Substitutions in a minibinder against a bacterial 3'-5' exonuclease domain-containing protein

A phenylalanine on a target helix, flanked in sequence by an arginine and an aspartate, marked the site addressed in this bacterial 3'-5' exonuclease domain-containing protein. A 69-residue minibinder was modelled against it. All structures and binding outcomes were computed, and none was tested by experiment.

Target sequence: MSTVLVKQQKPDVFDFDLPEERLNHYLKKSVIAVDTETRGLNLRRDRLCLVQICDDEGVVSFVRFRDRTQLPFSGNTNLKKLFEAQQVMKLFHYARFDVGVMKYYLDIDINPIWCTKIASKLVRTYTDKHSLKYLVAELLEIELDKSDQMSDWAKDDLTDSQLEYAANDVRVLIPIQKKLEIILEREGRLDLAKRLFATLPLVCEMDRLGFQNIFEH

Starting binder sequence: MLEEMKEVVKMIKSFNYNQLTDEQEELLLKVWLKANGLEDKKVKIEGSFKKAMDEVEDMSEEELEEALK

Here is the predicted structure of the unmutated complex.
């Protein structure tokens, strides 16, 4: 029987950017977990609504982007400092999506990057199942609460359930990364993974230009 | 419906999800909701398309057929 993650302290919610104190807190970390929420899948149409950040101590920050009409969004200087800081690893599930979104809307050149979906594909070669759902179930033996997965993240009145749901998706990433890294190292694929993660900014630029399939025959 | 969902999955795997139509995105969410036992949700749903994409990409043809019933 899987354990449902118990609601903890509410995440801190900020508009447009992190305050300086929170930036300085995260800059001391070796890794932070990151996720985004957009209105949909179309990069140009479906604007960025939310950036979620979590560290190894469970300090969760949500940065909301409302009333933006021009690109790139302004007023995100501290997010840019954080996400471009070489000493802090930025950890995603499905980084190709989020890195592209953050470049397009925030003009942030994220570096360095770690991706649990790519890592899973490099070591869990016995399966086609690489979604976060399966990683959580297999590696952590936890069942995430699904009751608010389908929520309107652009609305002003986020409920406690919506906040906790979104926080859980970033809270699980660091534990998952630790498990995948052990396997990557054991299989001799950790360096390959790191080199692959480093290509993601270029891959996302190719995606934006319409060359996402240039290596397919 | 199955053939349309197979095309949606192909587009996701090819990183062409930027080109999904509104109808294709709605079908993606419908399949995801059914697969997760959430099909009774009536509220407009935004911001979960990445999660739906992530999970539906993993689905076999048989799982897609079942979710479309």

In the starting model, binder Y17, K50 and M53 converged on that phenylalanine, target F97. The binder's third helix ran past target Y94, K117 and S131, while its first loop and second helix met the target loop from L41 to D46. Each trial altered the reference, meaning the best design so far. All substitutions were in the binder.

Trial 1 introduced F15I+D22Q+E55V and was predicted to bind much more weakly. In the first loop, I15 retained contact with target R96 and Q212 and reached D207, but left Y94. Neutral Q22 gave up the salt bridge to target R45, V55 no longer rested on target K133, and binder S14 lost its backbone hydrogen bond to target N213. This trial alone could not apportion the loss.

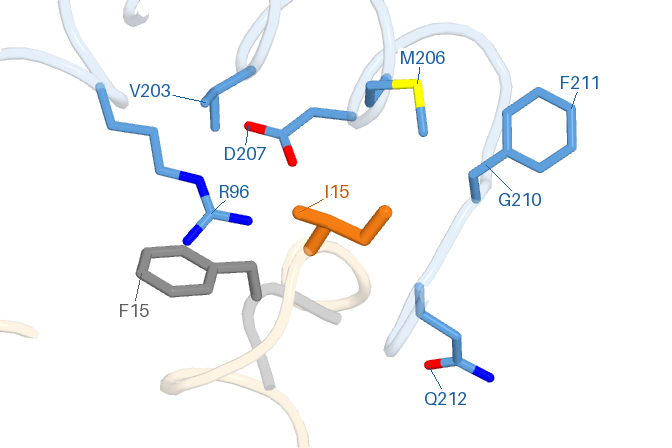
F15I is shown near target R96, D207 and Q212, with the old side chain gray, the new one orange and target residues blue. Each close-up shows one of several predicted models, with close polar atoms joined by dashes; a bond that most other predictions lack is treated as absent in the text.

With E46K, trial 2 left predicted binding essentially unchanged. This loop glutamate had formed a salt bridge with target R39 while lying near the like-charged target D152. Lysine reversed the arrangement, pairing with D152 and approaching R39, so one mix of attraction and repulsion was probably exchanged for another.

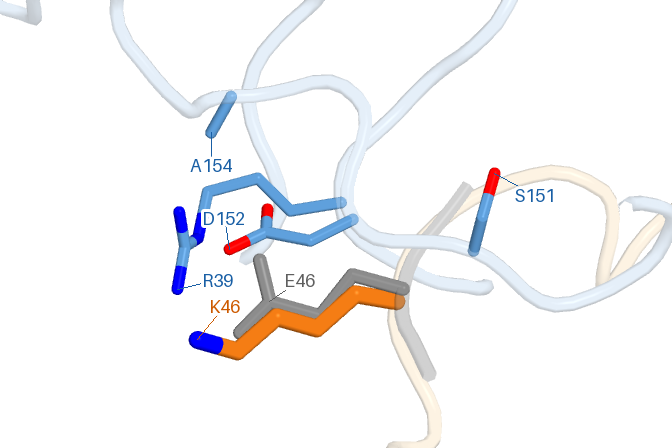
E46K is shown with target R39 and D152.

The N36D+K41Y+K50R design of trial 3 was predicted to bind more weakly. In the second helix, D36 replaced a hydrogen bond to target K146 with salt bridges to K133 and K146, while position 41 stayed clear of the target. R50 kept the lysine's salt bridges to target D35 and D98 but lacked its hydrogen bond to the H93 backbone. The broader guanidinium may have fitted less well, although it was not tested alone.

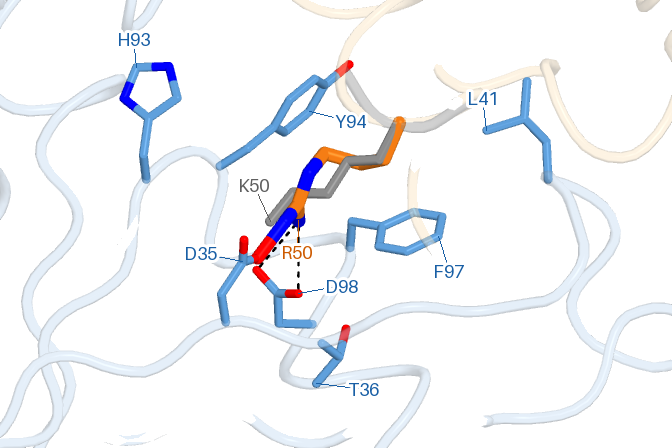
K50R is shown among target D35, H93, Y94, F97 and D98.

Trial 4 combined K50L+D54E+E57M in the third helix, and the design was expected to bind more weakly. L50 still lay against target Y94 and F97 but could not pair with D35 or D98. M57 abandoned the salt bridges to target K117 and K121, whereas E54 preserved the aspartate's polar contacts. The removal of charge pairs at positions 50 and 57 was a plausible cause.

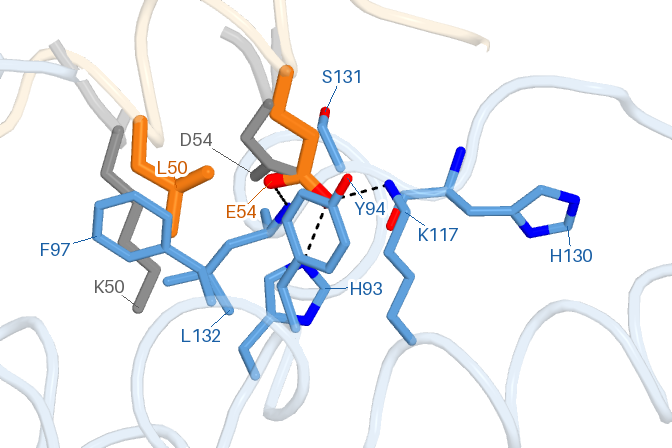
D54E and K50L are shown with target H93, Y94, F97 and K117.

L20F, in trial 5, made no appreciable difference to predicted binding. The loop leucine had only grazed target L41, and the larger phenylalanine settled against it. The added nonpolar contact was apparently worth little.

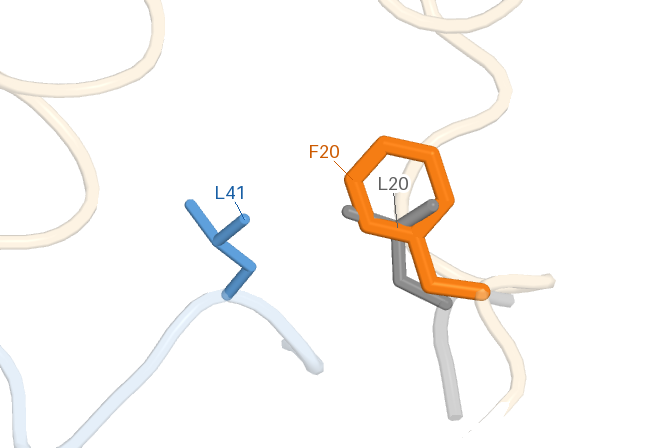
L20F is shown beside target L41.

Trial 6 tested E46S, which was predicted to bind about as tightly as the reference. Serine surrendered the salt bridge to target R39 but relieved the repulsion from D152, and made hydrogen bonds to D152 and W153. Elsewhere, binder E57 lost its salt bridge to target K117. Gains and losses may have cancelled.

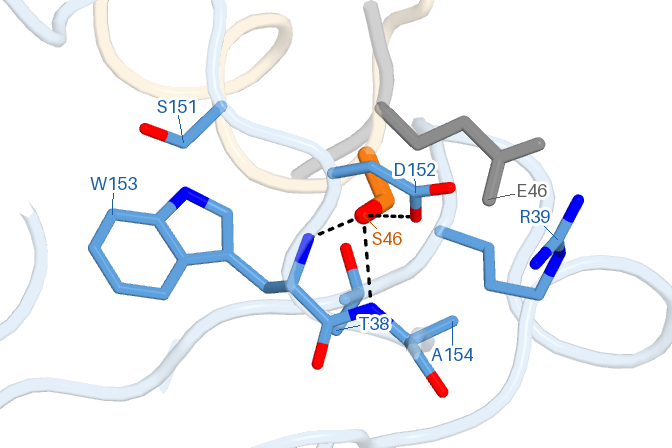
E46S is shown with target R39, D152 and W153.

For K41S+K51R+D54L in trial 7, predicted binding again held level. S41, like the lysine before it, had no lasting target contact. R51 maintained the salt bridge to target D169 and added a hydrogen bond to Y165. L54 lay against target Y94 and K117, without the aspartate's salt bridge to K117 or hydrogen bonds to H93 and L132. Either those bonds were dispensable or the new contacts compensated.

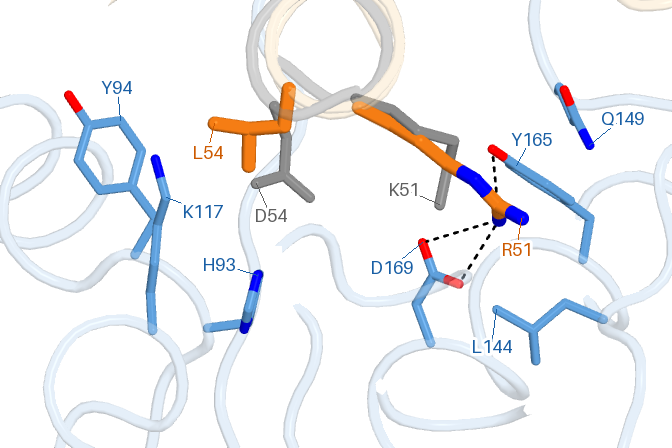
D54L and K51R are shown with target Y94, K117, Y165 and D169.

Trial 8 made the single substitution D54Y, with little effect on predicted binding. The ring spread across target H93, Y94, S131 and L132 in place of the aspartate's polar network. Binder E55 gained a salt bridge to target K133, and binder K50 lost its bond to the target H93 backbone. Position 54 thus seemed able to trade polar contacts for packing.

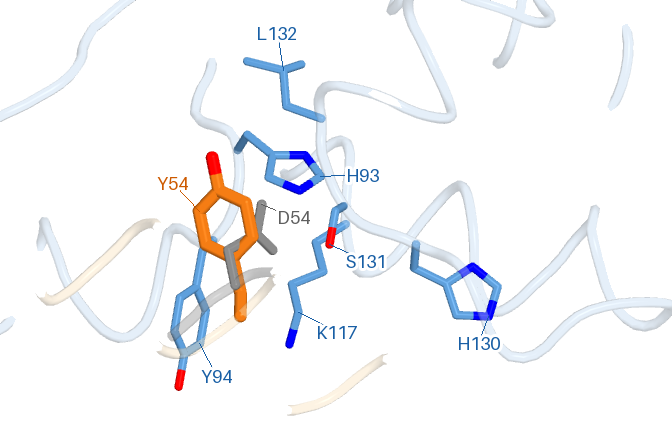
D54Y is shown against target H93, Y94, S131 and L132.

In trial 9, the first-loop variant N16H+N18S+Q19L was predicted to bind more tightly. H16 stayed against target Q212 without the asparagine's hydrogen bond, S18 reproduced the hydrogen bonds to target N42 and L43, and L19 lost a marginal contact with Q212. These contacts did not explain the gain, and no single substitution could be credited. All three were carried forward in the new reference.

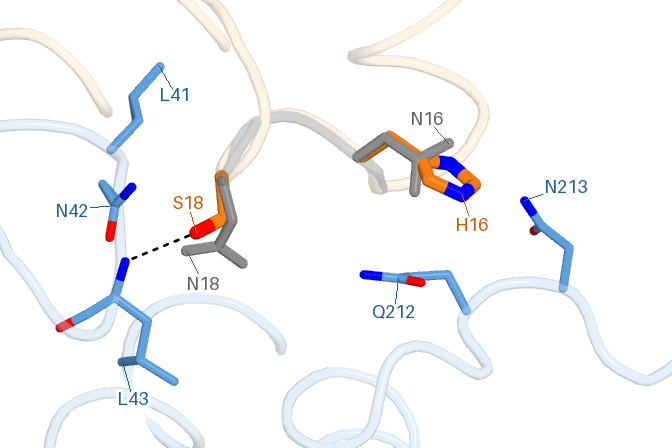
N18S and N16H are shown with target N42, L43 and Q212.

W32S+E46L+E55H, the combination in trial 10, was predicted to bind more weakly than this reference. The second-helix tryptophan had covered target Q149 and M150, whereas serine offered only a hydrogen bond to Q149. L46 touched target R39 and D152 without a salt bridge, H55 merely brushed target S131 and K133, and binder N36 lost its hydrogen bond to target K146. Since position 46 had tolerated other residues, the changes at 32 and 55 were the likelier causes.

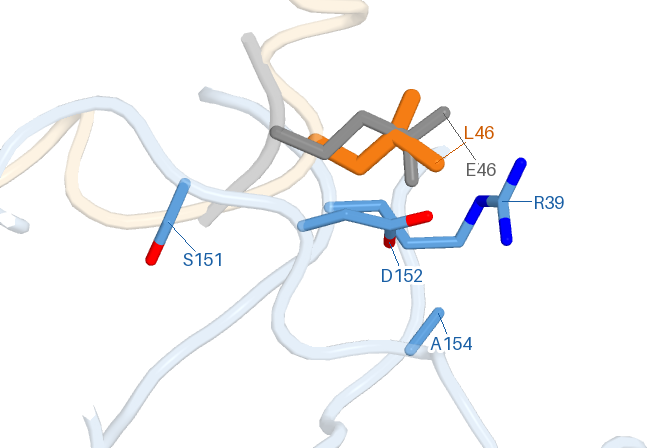
E46L is shown with target R39 and D152.

Trial 11 introduced N36F alone, and this design too was predicted to bind more weakly. The asparagine had hydrogen-bonded to target K146, which the phenylalanine scarcely reached. A bulky nonpolar ring was probably a poor substitute for a small polar group beside that lysine.

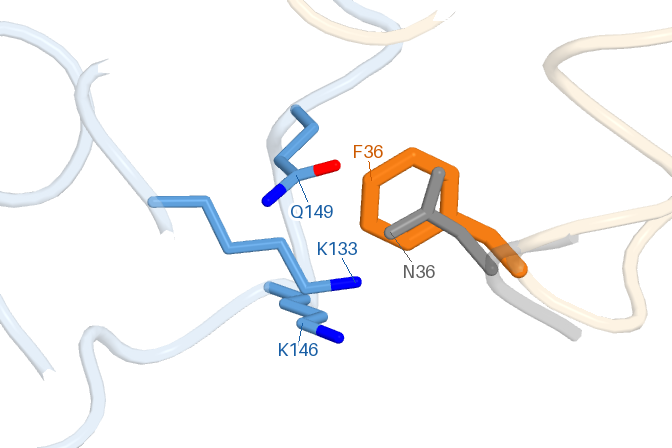
N36F is shown near target K133, K146 and Q149.

After E46Y in trial 12, predicted binding was much as before. Tyrosine made only glancing contact with target R39, M150, S151 and D152. The glutamate's salt bridge and its repulsion disappeared together, consistent with their having contributed little on balance.

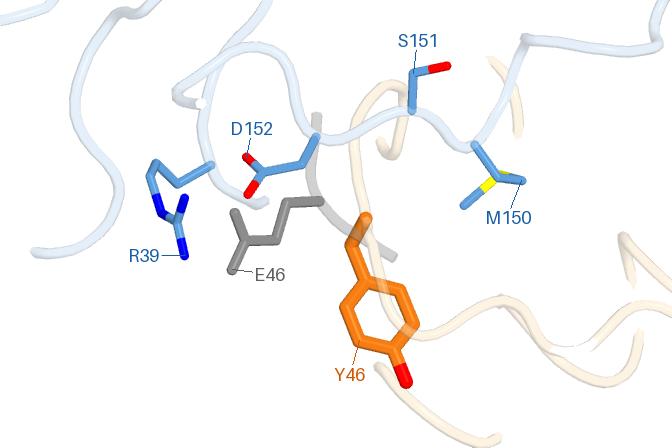
E46Y is shown with target R39, M150, S151 and D152.

Trial 13, F15I+V43R+E55H, gave a design predicted to bind far more weakly. I15 contacted target R96 and D207 but left Q212, and H55 loosened the contact with target K133. Loop residue R43 gained a hydrogen bond to the target S147 backbone, while binder S18 and N36 lost theirs to target L43 and K146. As in trial 1, positions 15 and 55 had changed together, confounding their effects.

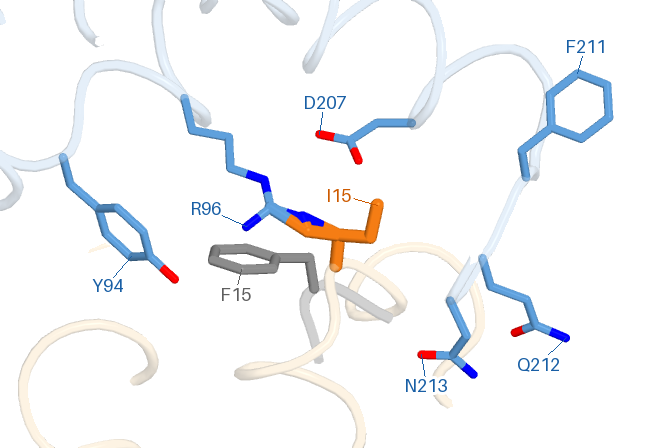
F15I is shown with target R96, D207 and Q212.

F15I was examined alone in trial 14 and was predicted to bind much more weakly. Isoleucine touched target R96 and Q212, as phenylalanine had, but binder S18 lost its hydrogen bonds to target N42 and L43. The β-branched side chain may have distorted the first loop. This substitution could have accounted for much of the decline in trials 1 and 13.

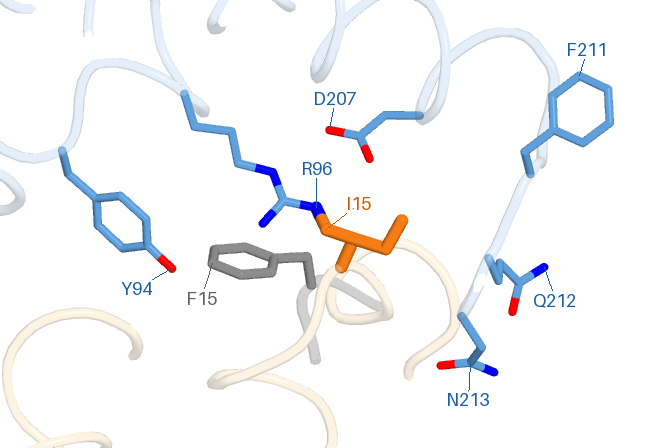
F15I is shown near target Y94, R96 and Q212.

Trial 15 made E25Q, and the resulting design was predicted to bind more tightly. The second-helix glutamate had paired with target R45 but sat close to the acidic target D46. Glutamine instead lay against target L41 and hydrogen-bonded to its backbone, while binder D22 still paired with R45. Removing the repulsion and supplying a hydrogen-bond donor probably outweighed the loss of the salt bridge and of the bond from binder S18 to target N42. E25Q was carried forward into the reference.

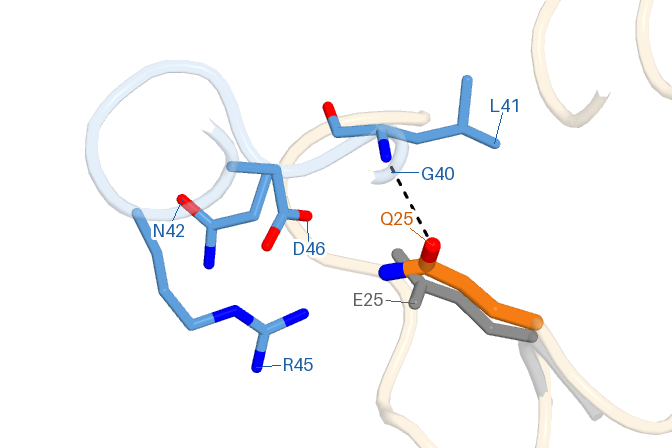
E25Q is shown with target L41, R45 and D46.

The F15G+H16Q+E46K design of trial 16 roughly matched the reference in predicted binding. G15 had only faint contact with target R96, D207 and Q212, Q16 remained against Q212, and K46 made no lasting contact. Binder Y17 and G47 also lost contacts with target L41 and T38. The contacts did not explain this tolerance, which suggested that F15I suffered from isoleucine's shape more than from removal of the ring, although the other substitutions may have masked a cost.

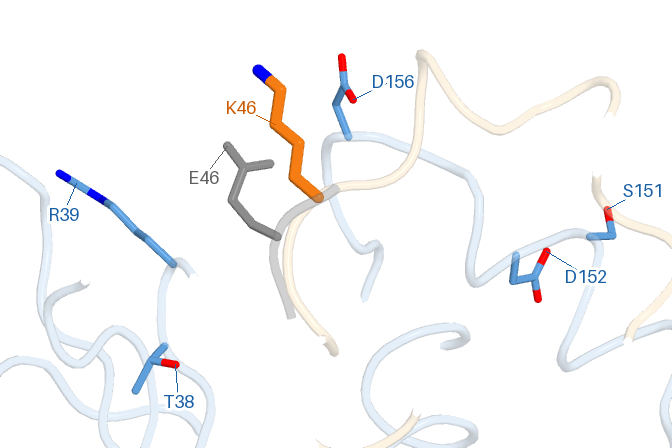
E46K is shown with target R39 and D152.

S48G produced no clear shift in predicted binding in trial 17. The serine, just before the third helix, had hardly touched target E37, and glycine made a backbone hydrogen bond to it. Added flexibility may have offset that bond.

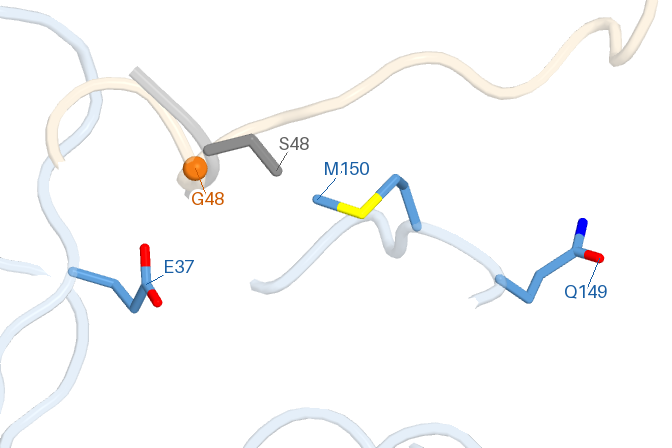
S48G is shown beside target E37.

Trial 18 combined E26K+I45V+E46K and was likewise predicted to bind about as tightly as the reference. Position 26 remained away from the target, and loop residue V45 gained contact with target M150. K46 touched target D152 but replaced the salt bridge to R39 with a like-charge approach, another apparently even exchange.

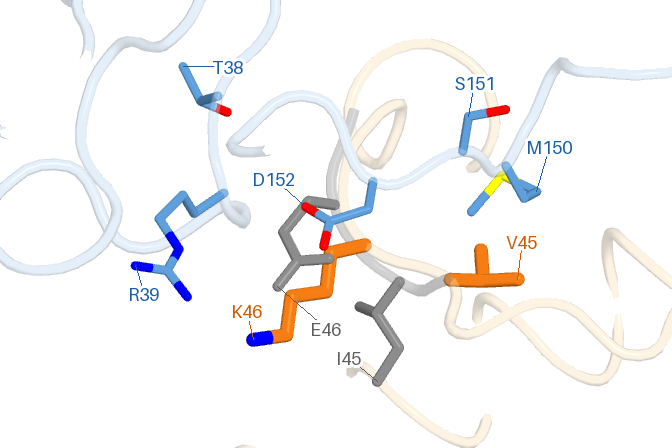
E46K and I45V are shown with target R39, M150 and D152.

The best design overall was that of trial 15, carrying N16H+N18S+Q19L+E25Q. Its interface was modelled with confidence, and it was predicted to bind more tightly than the starting design.

Final binder sequence: MLEEMKEVVKMIKSFHYSLLTDEQQELLLKVWLKANGLEDKKVKIEGSFKKAMDEVEDMSEEELEEALK

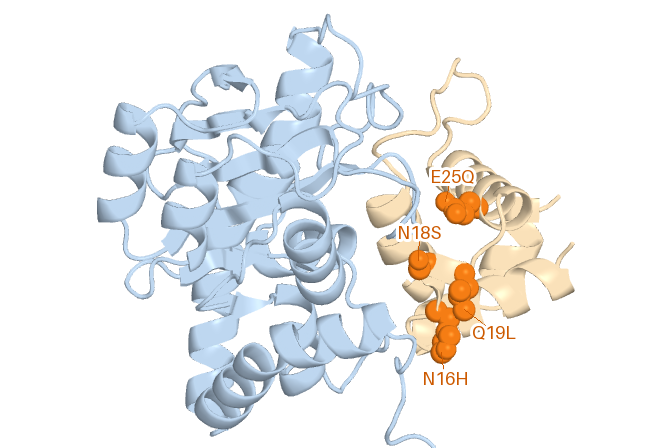
The final complex is shown with the target pale blue, the binder pale orange and side chains that differ from the start as orange spheres.

The predictions favored a binder that covered target L41, Y94 and F97 with aromatic and nonpolar side chains, supplied by Y17, F49 and M53, and met the surrounding charges with complementary ones. Binder K50 paired with target D35 and D98, K51 with D169, D22 with R45, E57 with K117 and E63 with K129, while binder D58 hydrogen-bonded to the target loop from K129 to S131. These residues were either never varied or changed only in combination, so their individual worth remained uncertain.

The clearest predicted preferences were for a neutral amide over an acid at binder position 25, beside the target L41 backbone and D46, and for asparagine over phenylalanine at 36, although that asparagine's bond to target K146 was not evident in the final model. The first loop fared best with H16, S18 and L19 as a set, and binder positions 20, 46, 48 and 54 tolerated substitution. The predictions argued most strongly against isoleucine in place of binder F15 and, less conclusively, against replacing binder W32, K50 or E55.